# A nanobody against the helices and strand of TolA

The surface covered by this nanobody lay on the cell envelope integrity protein TolA of Klebsiella aerogenes, where a helical face ran beside a strand at the end of the chain. All structures and binding outcomes described here were predicted by computation, and none came from an assay.

The target, possibly a single domain of the protein: MLLLFASLPSSKPSSRATYARQIMTAIRAKMPDSVEYPGQTCRIRLSLQRDGTVNSATVEKGDEELCNTVVAAFMQADIPAAPDDDAYQTFKNTSIDFKA

The starting nanobody: QVQLQESGGGLVQAGGSLRLSCAASGGTLSRYSVAWFRQAPGKAREFAAGIDLRRGSTDYEDSVKGRFTISRDNAKNTMYLQMNSLKPEDTAVYYCAAAPPDGFLSVSNDYLYDYWGKGTQVTVSS

Predicted starting complex, target first:
Amino acid sequence: MLLLFASLPSSKPSSRATYARQIMTAIRAKMPDSVEYPGQTCRIRLSLQRDGTVNSATVEKGDEELCNTVVAAFMQADIPAAPDDDAYQTFKNTSIDFKA
Amino acid sequence: QVQLQESGGGLVQAGGSLRLSCAASGGTLSRYSVAWFRQAPGKAREFAAGIDLRRGSTDYEDSVKGRFTISRDNAKNTMYLQMNSLKPEDTAVYYCAAAPPDGFLSVSNDYLYDYWGKGTQVTVSS
Repeated sequence: MLLLFASLPSSKPSSRATYARQIMTAIRAKMPDSVEYPGQTCRIRLSLQRDGTVNSATVEKGDEELCNTVVAAFMQADIPAAPDDDAYQTFKNTSIDFKA
Repeated sequence: QVQLQESGGGLVQAGGSLRLSCAASGGTLSRYSVAWFRQAPGKAREFAAGIDLRRGSTDYEDSVKGRFTISRDNAKNTMYLQMNSLKPEDTAVYYCAAAPPDGFLSVSNDYLYDYWGKGTQVTVSS
């Protein structure tokens, strides 16, 4: 019976989804609670080290006000280390889409 | 926990229409943000359309805006993708996906999605 649970695809959050939420939690801690950028979007190119250190967070496109807030949050965030290589490979150099 | 199954794919001539369905079991789809992603041969999987539960809005990739419509029937625990004016460039495996709602991340980020269907092939011939 336990082996059947291990064979079910998509039954558990992936390490990528889990790490994405950890990153989001870390940057939200460095943003204002009442961000008033309704409808604004920002795409950030993120480069992370395996230990969670931000190498760079640069705007690819988006609304200036939201993008400035998100970049500033990345520079201050306490991002935990990637839990495994799949999470690291996903976020070592990736685009992230924000919507306020 | 939540299991997703796509249906409705197939072969269609350019200019035609298809409606994809994504039936959910083991959980209530109306509690999730939901999306369709697609993967053409040799290309990365890309966002097509999504329902952002947190904001109560829908989002579309620019290349499908005006042609594709995402919808949800909560009574049937199913979401749909109506695809009109299909082009050969729309040929791909289409995946439905579901994620807990998030406040700051767009539904277009594929790494947010905990639950994925196995995909359905859509082939648009010229």

Residues are numbered sequentially along each chain, without an antibody numbering scheme. The target's helices presented A17, A20, R21, M24, R28 and F91, and its strand ran from S95 to A100. The binder's CDR3 lay across both, while CDR2 reached the end of the strand. Each trial mutated the best design so far, called the parent.

## Where CDR3 met the helices

Trial 1 made Y111->F. The binder's tyrosine had rested against target A20 and F91, with a main-chain hydrogen bond to A17. The mutation was computed to be strongly favorable and became the parent. The phenylalanine kept A20 and F91 and also reached target I96, although the A17 bond was absent from this model. Removing the hydroxyl probably let the ring settle among these nonpolar side chains without the cost of burying a polar group.

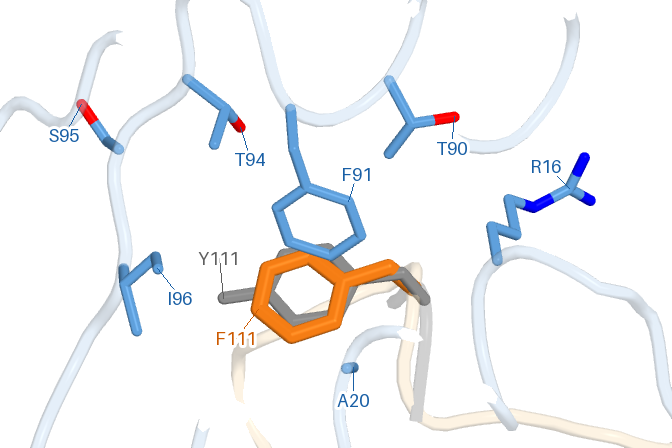
Y111->F, with the old side chain in gray, the new one in orange, and target residues including A20, F91 and I96 in blue. Only one of the repeated predictions is pictured each time, with dashes for its possible hydrogen bonds; the description keeps to bonds found in a majority of the models.

Trial 2 made F104->L. In the parent, this binder ring touched target M31, L66, V70 and F98, and its backbone paired with that of K99. The change was computed to be favorable and was carried forward. Leucine preserved the backbone bond and lay against target R28 and M31. It may have fitted beside the helix more easily, though the contacts alone did not explain the gain.

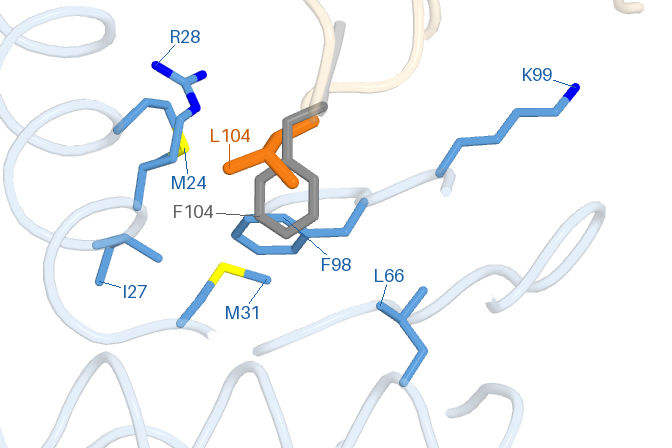
F104->L among target M24, R28, M31, L66, F98 and K99.

In trial 3, F111->W enlarged the binder ring that touched target A20, F91 and I96, at a position whose backbone again bonded to A17 in this parent. This was computed to be unfavorable, so phenylalanine stayed. Tryptophan retained all those contacts and added target T90, which suggested that the indole's bulk or polar nitrogen cost more than the extra surface returned.

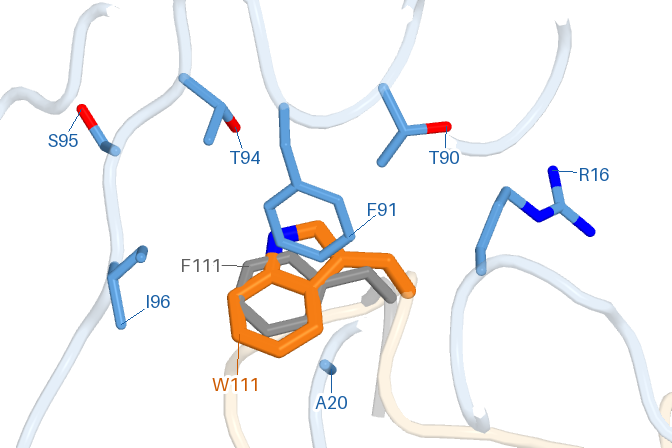
F111->W beside target A20, T90, F91 and I96.

Trial 4 combined P100->I + G103->S + D114->E. Binder P100 had only grazed target R21, as had binder G103 with target K99, while binder D114 touched target P13 and formed a salt bridge with R21. The set was computed to be favorable, and all three mutations entered the parent. On the binder, I100 remained marginal, S103 hydrogen-bonded to target R28, and E114 kept the salt bridge while leaning on target A17. The new hydrogen bond or the longer acid could have helped, but no mutation was tested alone.

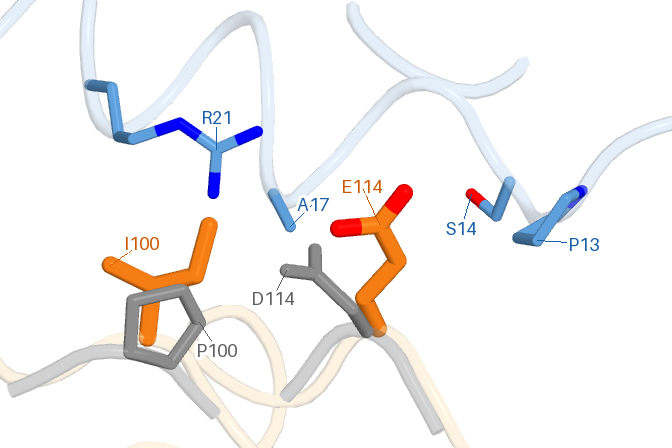
D114->E and P100->I near target P13, S14, A17 and R21.

Trial 5 made L104->F in this new background, where the binder's leucine touched target M24, R28 and M31 and paired with the K99 backbone. The reversion was computed to be unfavorable, and leucine was retained. The ring kept M24, M31 and the backbone bond and reached target L66, V70, F98 and A100, but left R28. Both comparisons thus favored the residue that touched R28, hinting that fit along the helix mattered more than a wider nonpolar footprint.

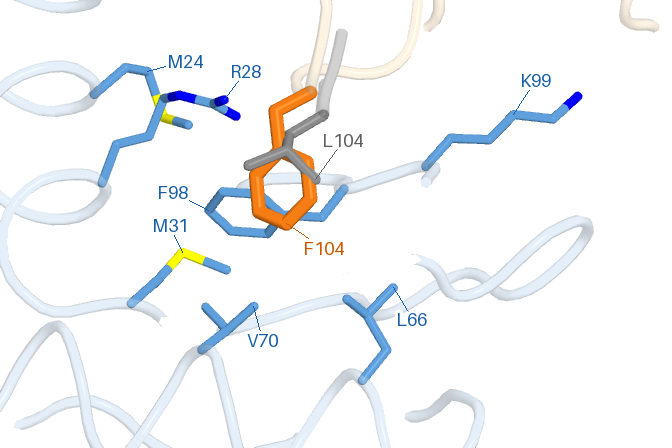
L104->F with target M24, R28, M31, L66, V70 and F98.

## The strand and the pocket beside it

Trial 6 made R55->G + N109->Y + F111->G. Binder R55 and N109 had lain against target K99 and D97, respectively, each hydrogen-bonding to its partner's backbone, and binder F111 occupied the pocket formed by target A20, F91 and I96. The combination was computed to be strongly unfavorable and was dropped. Neither glycine held a lasting contact, and the tyrosine lay against target I96 and D97 without the hydrogen bond. The binder shifted, separating its D59 from target K99 and its L104 from target M24. Emptying the pocket was a plausible cause, though this trial could not apportion the loss.

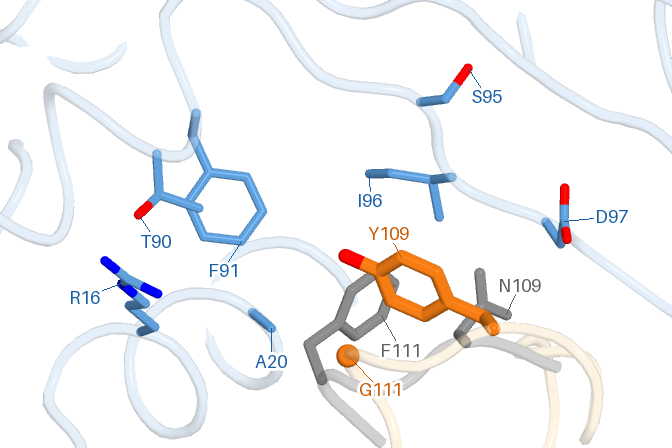
F111->G and N109->Y beside target A20, F91, I96 and D97.

With F111->V, trial 7 placed a short, branched side chain where the binder's ring had met target A20, F91 and I96. It was computed to be unfavorable and was not kept. Valine touched A20 and F91 but fell short of I96, while binder L104 exchanged target M24 for I27 and F98. Valine was apparently too small to span the pocket from helices to strand.

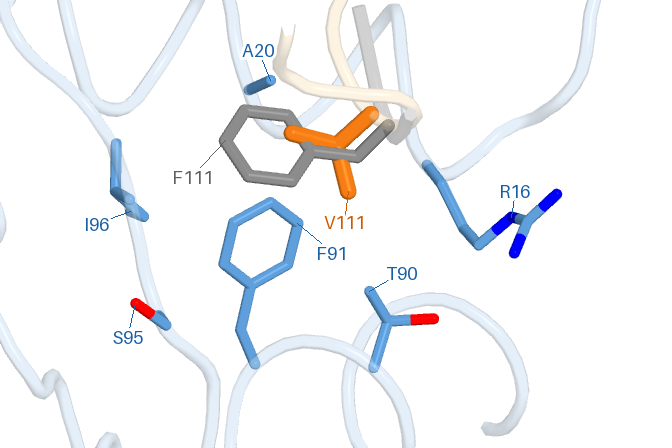
F111->V with target A20, F91, S95 and I96.

Trial 8 tested F111->T, again replacing the ring between target A20, F91 and I96. The outcome was computed to be strongly unfavorable, leaving the parent in place. Threonine held only F91, and binder D110 lost its salt bridge to target R16. Since threonine is close to valine in shape, the larger penalty probably reflected a hydroxyl in nonpolar surroundings.

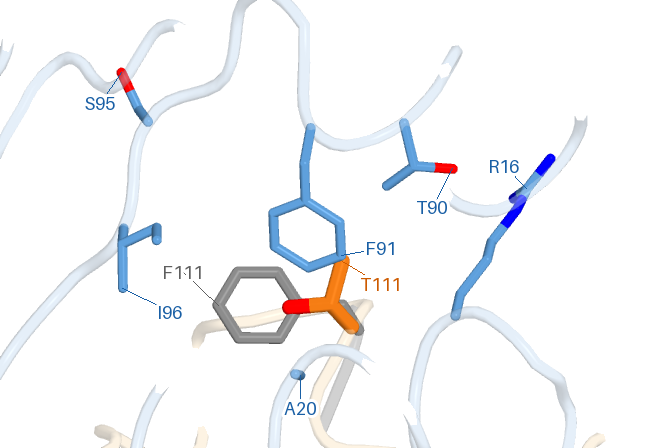
F111->T near target R16, A20, F91 and I96.

Trial 9 made L105->I at a binder residue nestled against target M24 and F98. The swap was computed to be unfavorable, and leucine stayed. Isoleucine touched the same partners, and binder L104 gained contact with target F98, so the contacts offered no clear explanation. Branching next to the backbone may have suited this stretch of the loop less well.

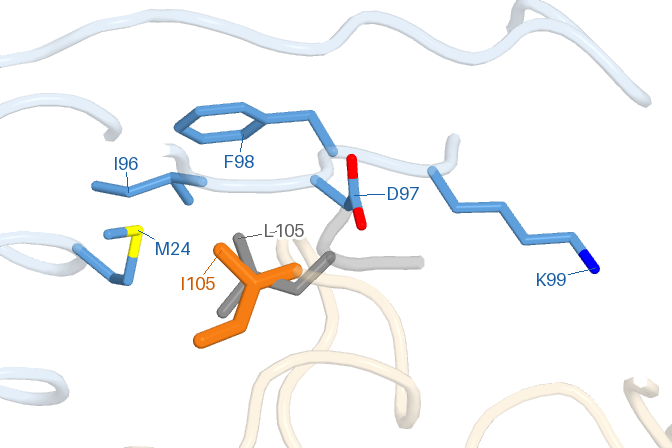
L105->I beside target M24, I96 and F98.

## Around target K99 and back along the strand

Trial 10 reversed a CDR2 charge with R55->D. The arginine had lain along target K99 and hydrogen-bonded to its backbone. The mutation was computed to be roughly neutral, and the parent was unchanged. Aspartate made no persistent contact, and binder D59 lost its salt bridge to target K99. However, binder R54 took up the backbone bond and binder D102 met target M24, which may have compensated.

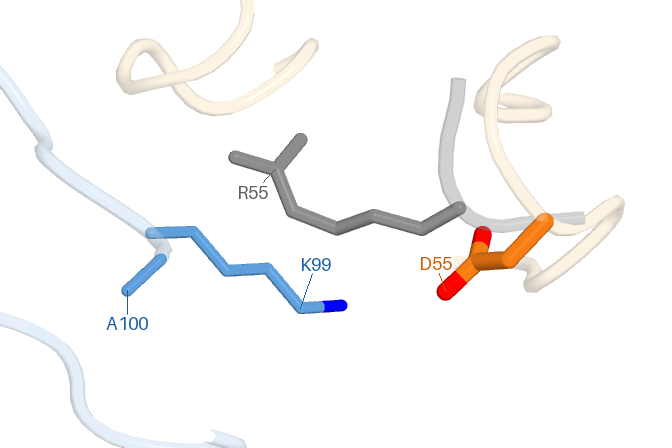
R55->D near target K99 and A100.

In trial 11, R55->G removed the same side chain from its place against target K99. This too was computed to be about neutral and was not adopted. Glycine stayed clear of the target, the binder's D59 salt bridge again disappeared, and its D102 again touched target M24, this time with no substitute bond from binder R54. The arginine therefore seemed dispensable, and the loss in trial 6 more likely involved the CDR3 mutations.

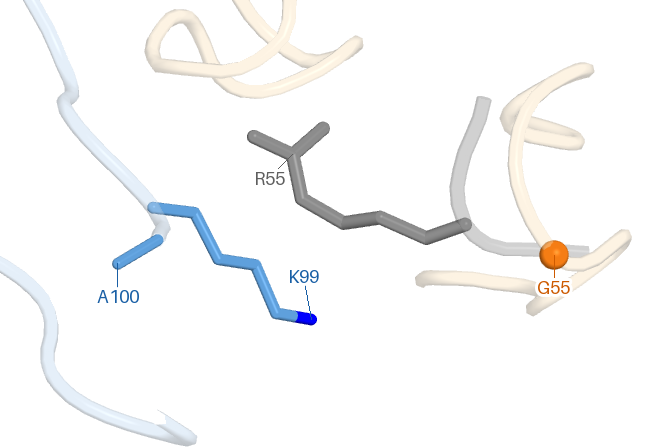
R55->G beside target K99 and A100.

Trial 12 made F111->Q, exchanging the binder ring that touched target A20, F91 and I96 for a flexible amide. It was computed to be strongly unfavorable and was discarded. Glutamine kept F91 and hydrogen-bonded to target T94 and the S95 backbone, but lost A20 and I96. Those bonds probably did little more than replace bonds to water, and could not repay the lost nonpolar burial.

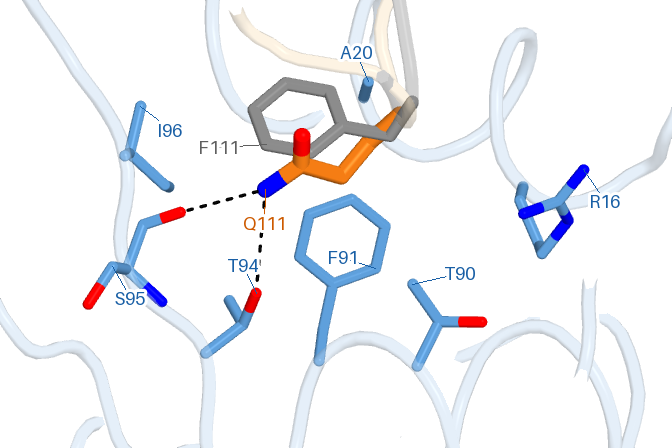
F111->Q among target A20, F91, T94, S95 and I96.

Trial 13 introduced S57->D at a CDR2 serine that had no regular partner on the target. The effect was computed to be essentially neutral, so serine remained. The new aspartate formed a salt bridge with target K99 while binder D59 lost its own. One acid appeared simply to have replaced another at the same lysine.

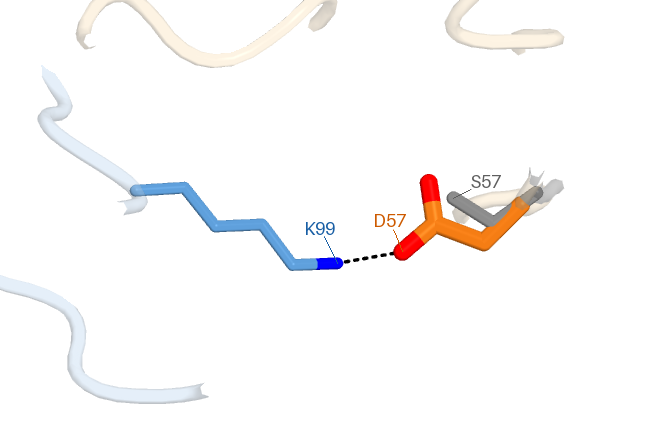
S57->D next to target K99.

Trial 14 combined L104->K + S106->R + S108->G. Binder L104 had touched target M24, R28 and M31 and paired with the K99 backbone. Both binder serines had hydrogen-bonded to target D97, S106 from main chain to main chain. Together the mutations were computed to be strongly unfavorable, and none was kept.

The binder moved, and its new lysine bonded to the backbones of target R28 and M31 and formed a salt bridge with D33. Binder R106 now paired with the backbone of target K99, and binder G108 with that of target D97, so the strand pairing had slipped by two residues. That slip and the loss of a nonpolar side chain at binder position 104 probably outweighed the new bonds, although the individual effects were not separated.

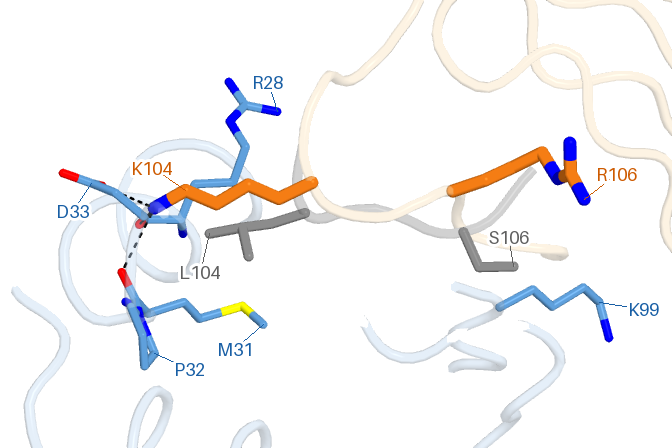
L104->K and S106->R, with the old binder laid onto the new pose, near target R28, M31, D33 and K99.

## The pocket and its rim at target R16

Trial 15 made F111->A, leaving a methyl group where the binder's ring had touched target A20, F91 and I96. The truncation was computed to be strongly unfavorable, and the parent stood. Alanine reached only F91, and binder L104 lost target M24. Alongside the milder result for valine, this suggested that the pocket needed enough nonpolar volume to fill it.

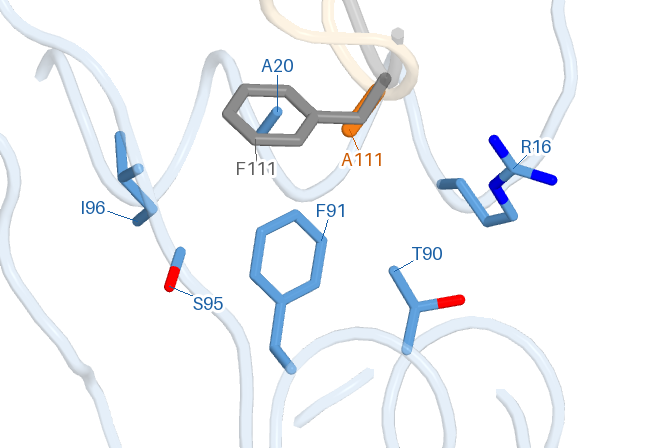
F111->A with target A20, T90, F91 and I96.

In trial 16, D110->W replaced the binder acid that formed a salt bridge with target R16. The exchange was computed to be about neutral and was not carried forward. Tryptophan lay against target R16 and T90, and the binder's framework R45 no longer sat close to the like charge of R16. Added surface contact and reduced repulsion may have balanced the missing salt bridge.

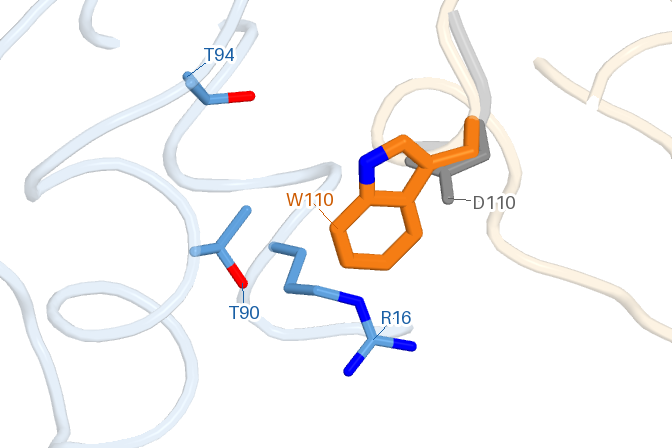
D110->W beside target R16, T90 and T94.

Trial 17 made D59->Q + L104->Q + F111->L. Binder D59 had formed a salt bridge with target K99, binder L104 had touched target M24, R28 and M31 and the K99 backbone, and binder F111 had filled the pocket. The set was computed to be strongly unfavorable and was rejected. The binder could not be placed reliably on the target, so there were no new contacts to interpret. Altering both nonpolar patches at once was a possible cause, but the trial gave no separate verdict on leucine at binder position 111.

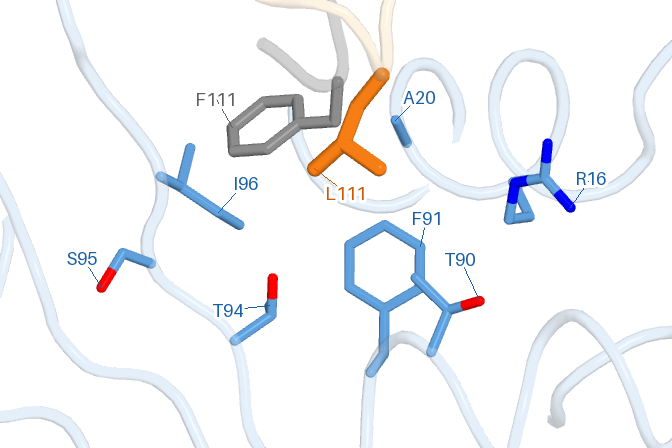
F111->L with target R16, A20, F91 and I96.

## The interface as a whole

The best design was the parent established in trial 4, carrying P100->I + G103->S + F104->L + Y111->F + D114->E. It was computed to be far more favorable than the start, and its interface was predicted with confidence.

Its sequence: QVQLQESGGGLVQAGGSLRLSCAASGGTLSRYSVAWFRQAPGKAREFAAGIDLRRGSTDYEDSVKGRFTISRDNAKNTMYLQMNSLKPEDTAVYYCAAAIPDSLLSVSNDFLYEYWGKGTQVTVSS

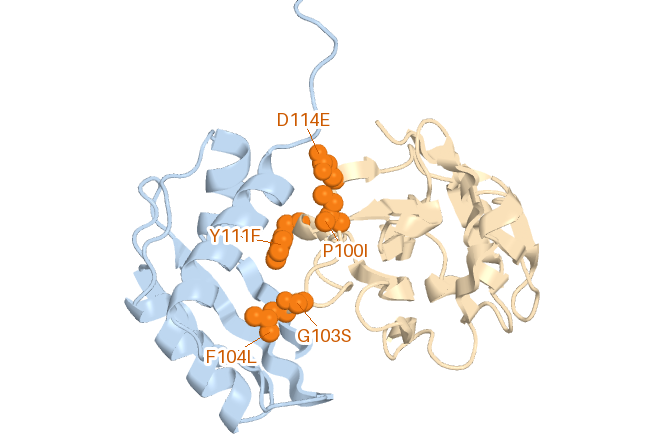
The whole final complex, with the target in pale blue, the binder in pale orange, and side chains that differ from the start as orange spheres.

The predictions favored a binder whose CDR3 paired with the target strand and set nonpolar side chains against the neighboring helices. The clearest preference was for phenylalanine at binder position 111, spanning target A20, F91 and I96. Tryptophan and valine were plainly less favorable there, and tyrosine, threonine, glutamine and alanine much less so. At the patch around target M24, leucine was preferred to phenylalanine at binder position 104 and to isoleucine at 105.

The favored pose paired the backbones of binder L104 and S106 with target K99 and D97, with binder S108 and N109 adding hydrogen bonds to D97. Around this core, binder D102 and S103 faced target R28 and binder E114 faced target R21, though their separate contributions were unknown. Binder positions 55, 57 and 110 tolerated the single mutations tried without benefiting from them. For predicted binding, the things to avoid were shrinking or enlarging the ring at binder position 111, making it polar, and probably giving up the leucine at 104 or the strand register in exchange for new polar contacts.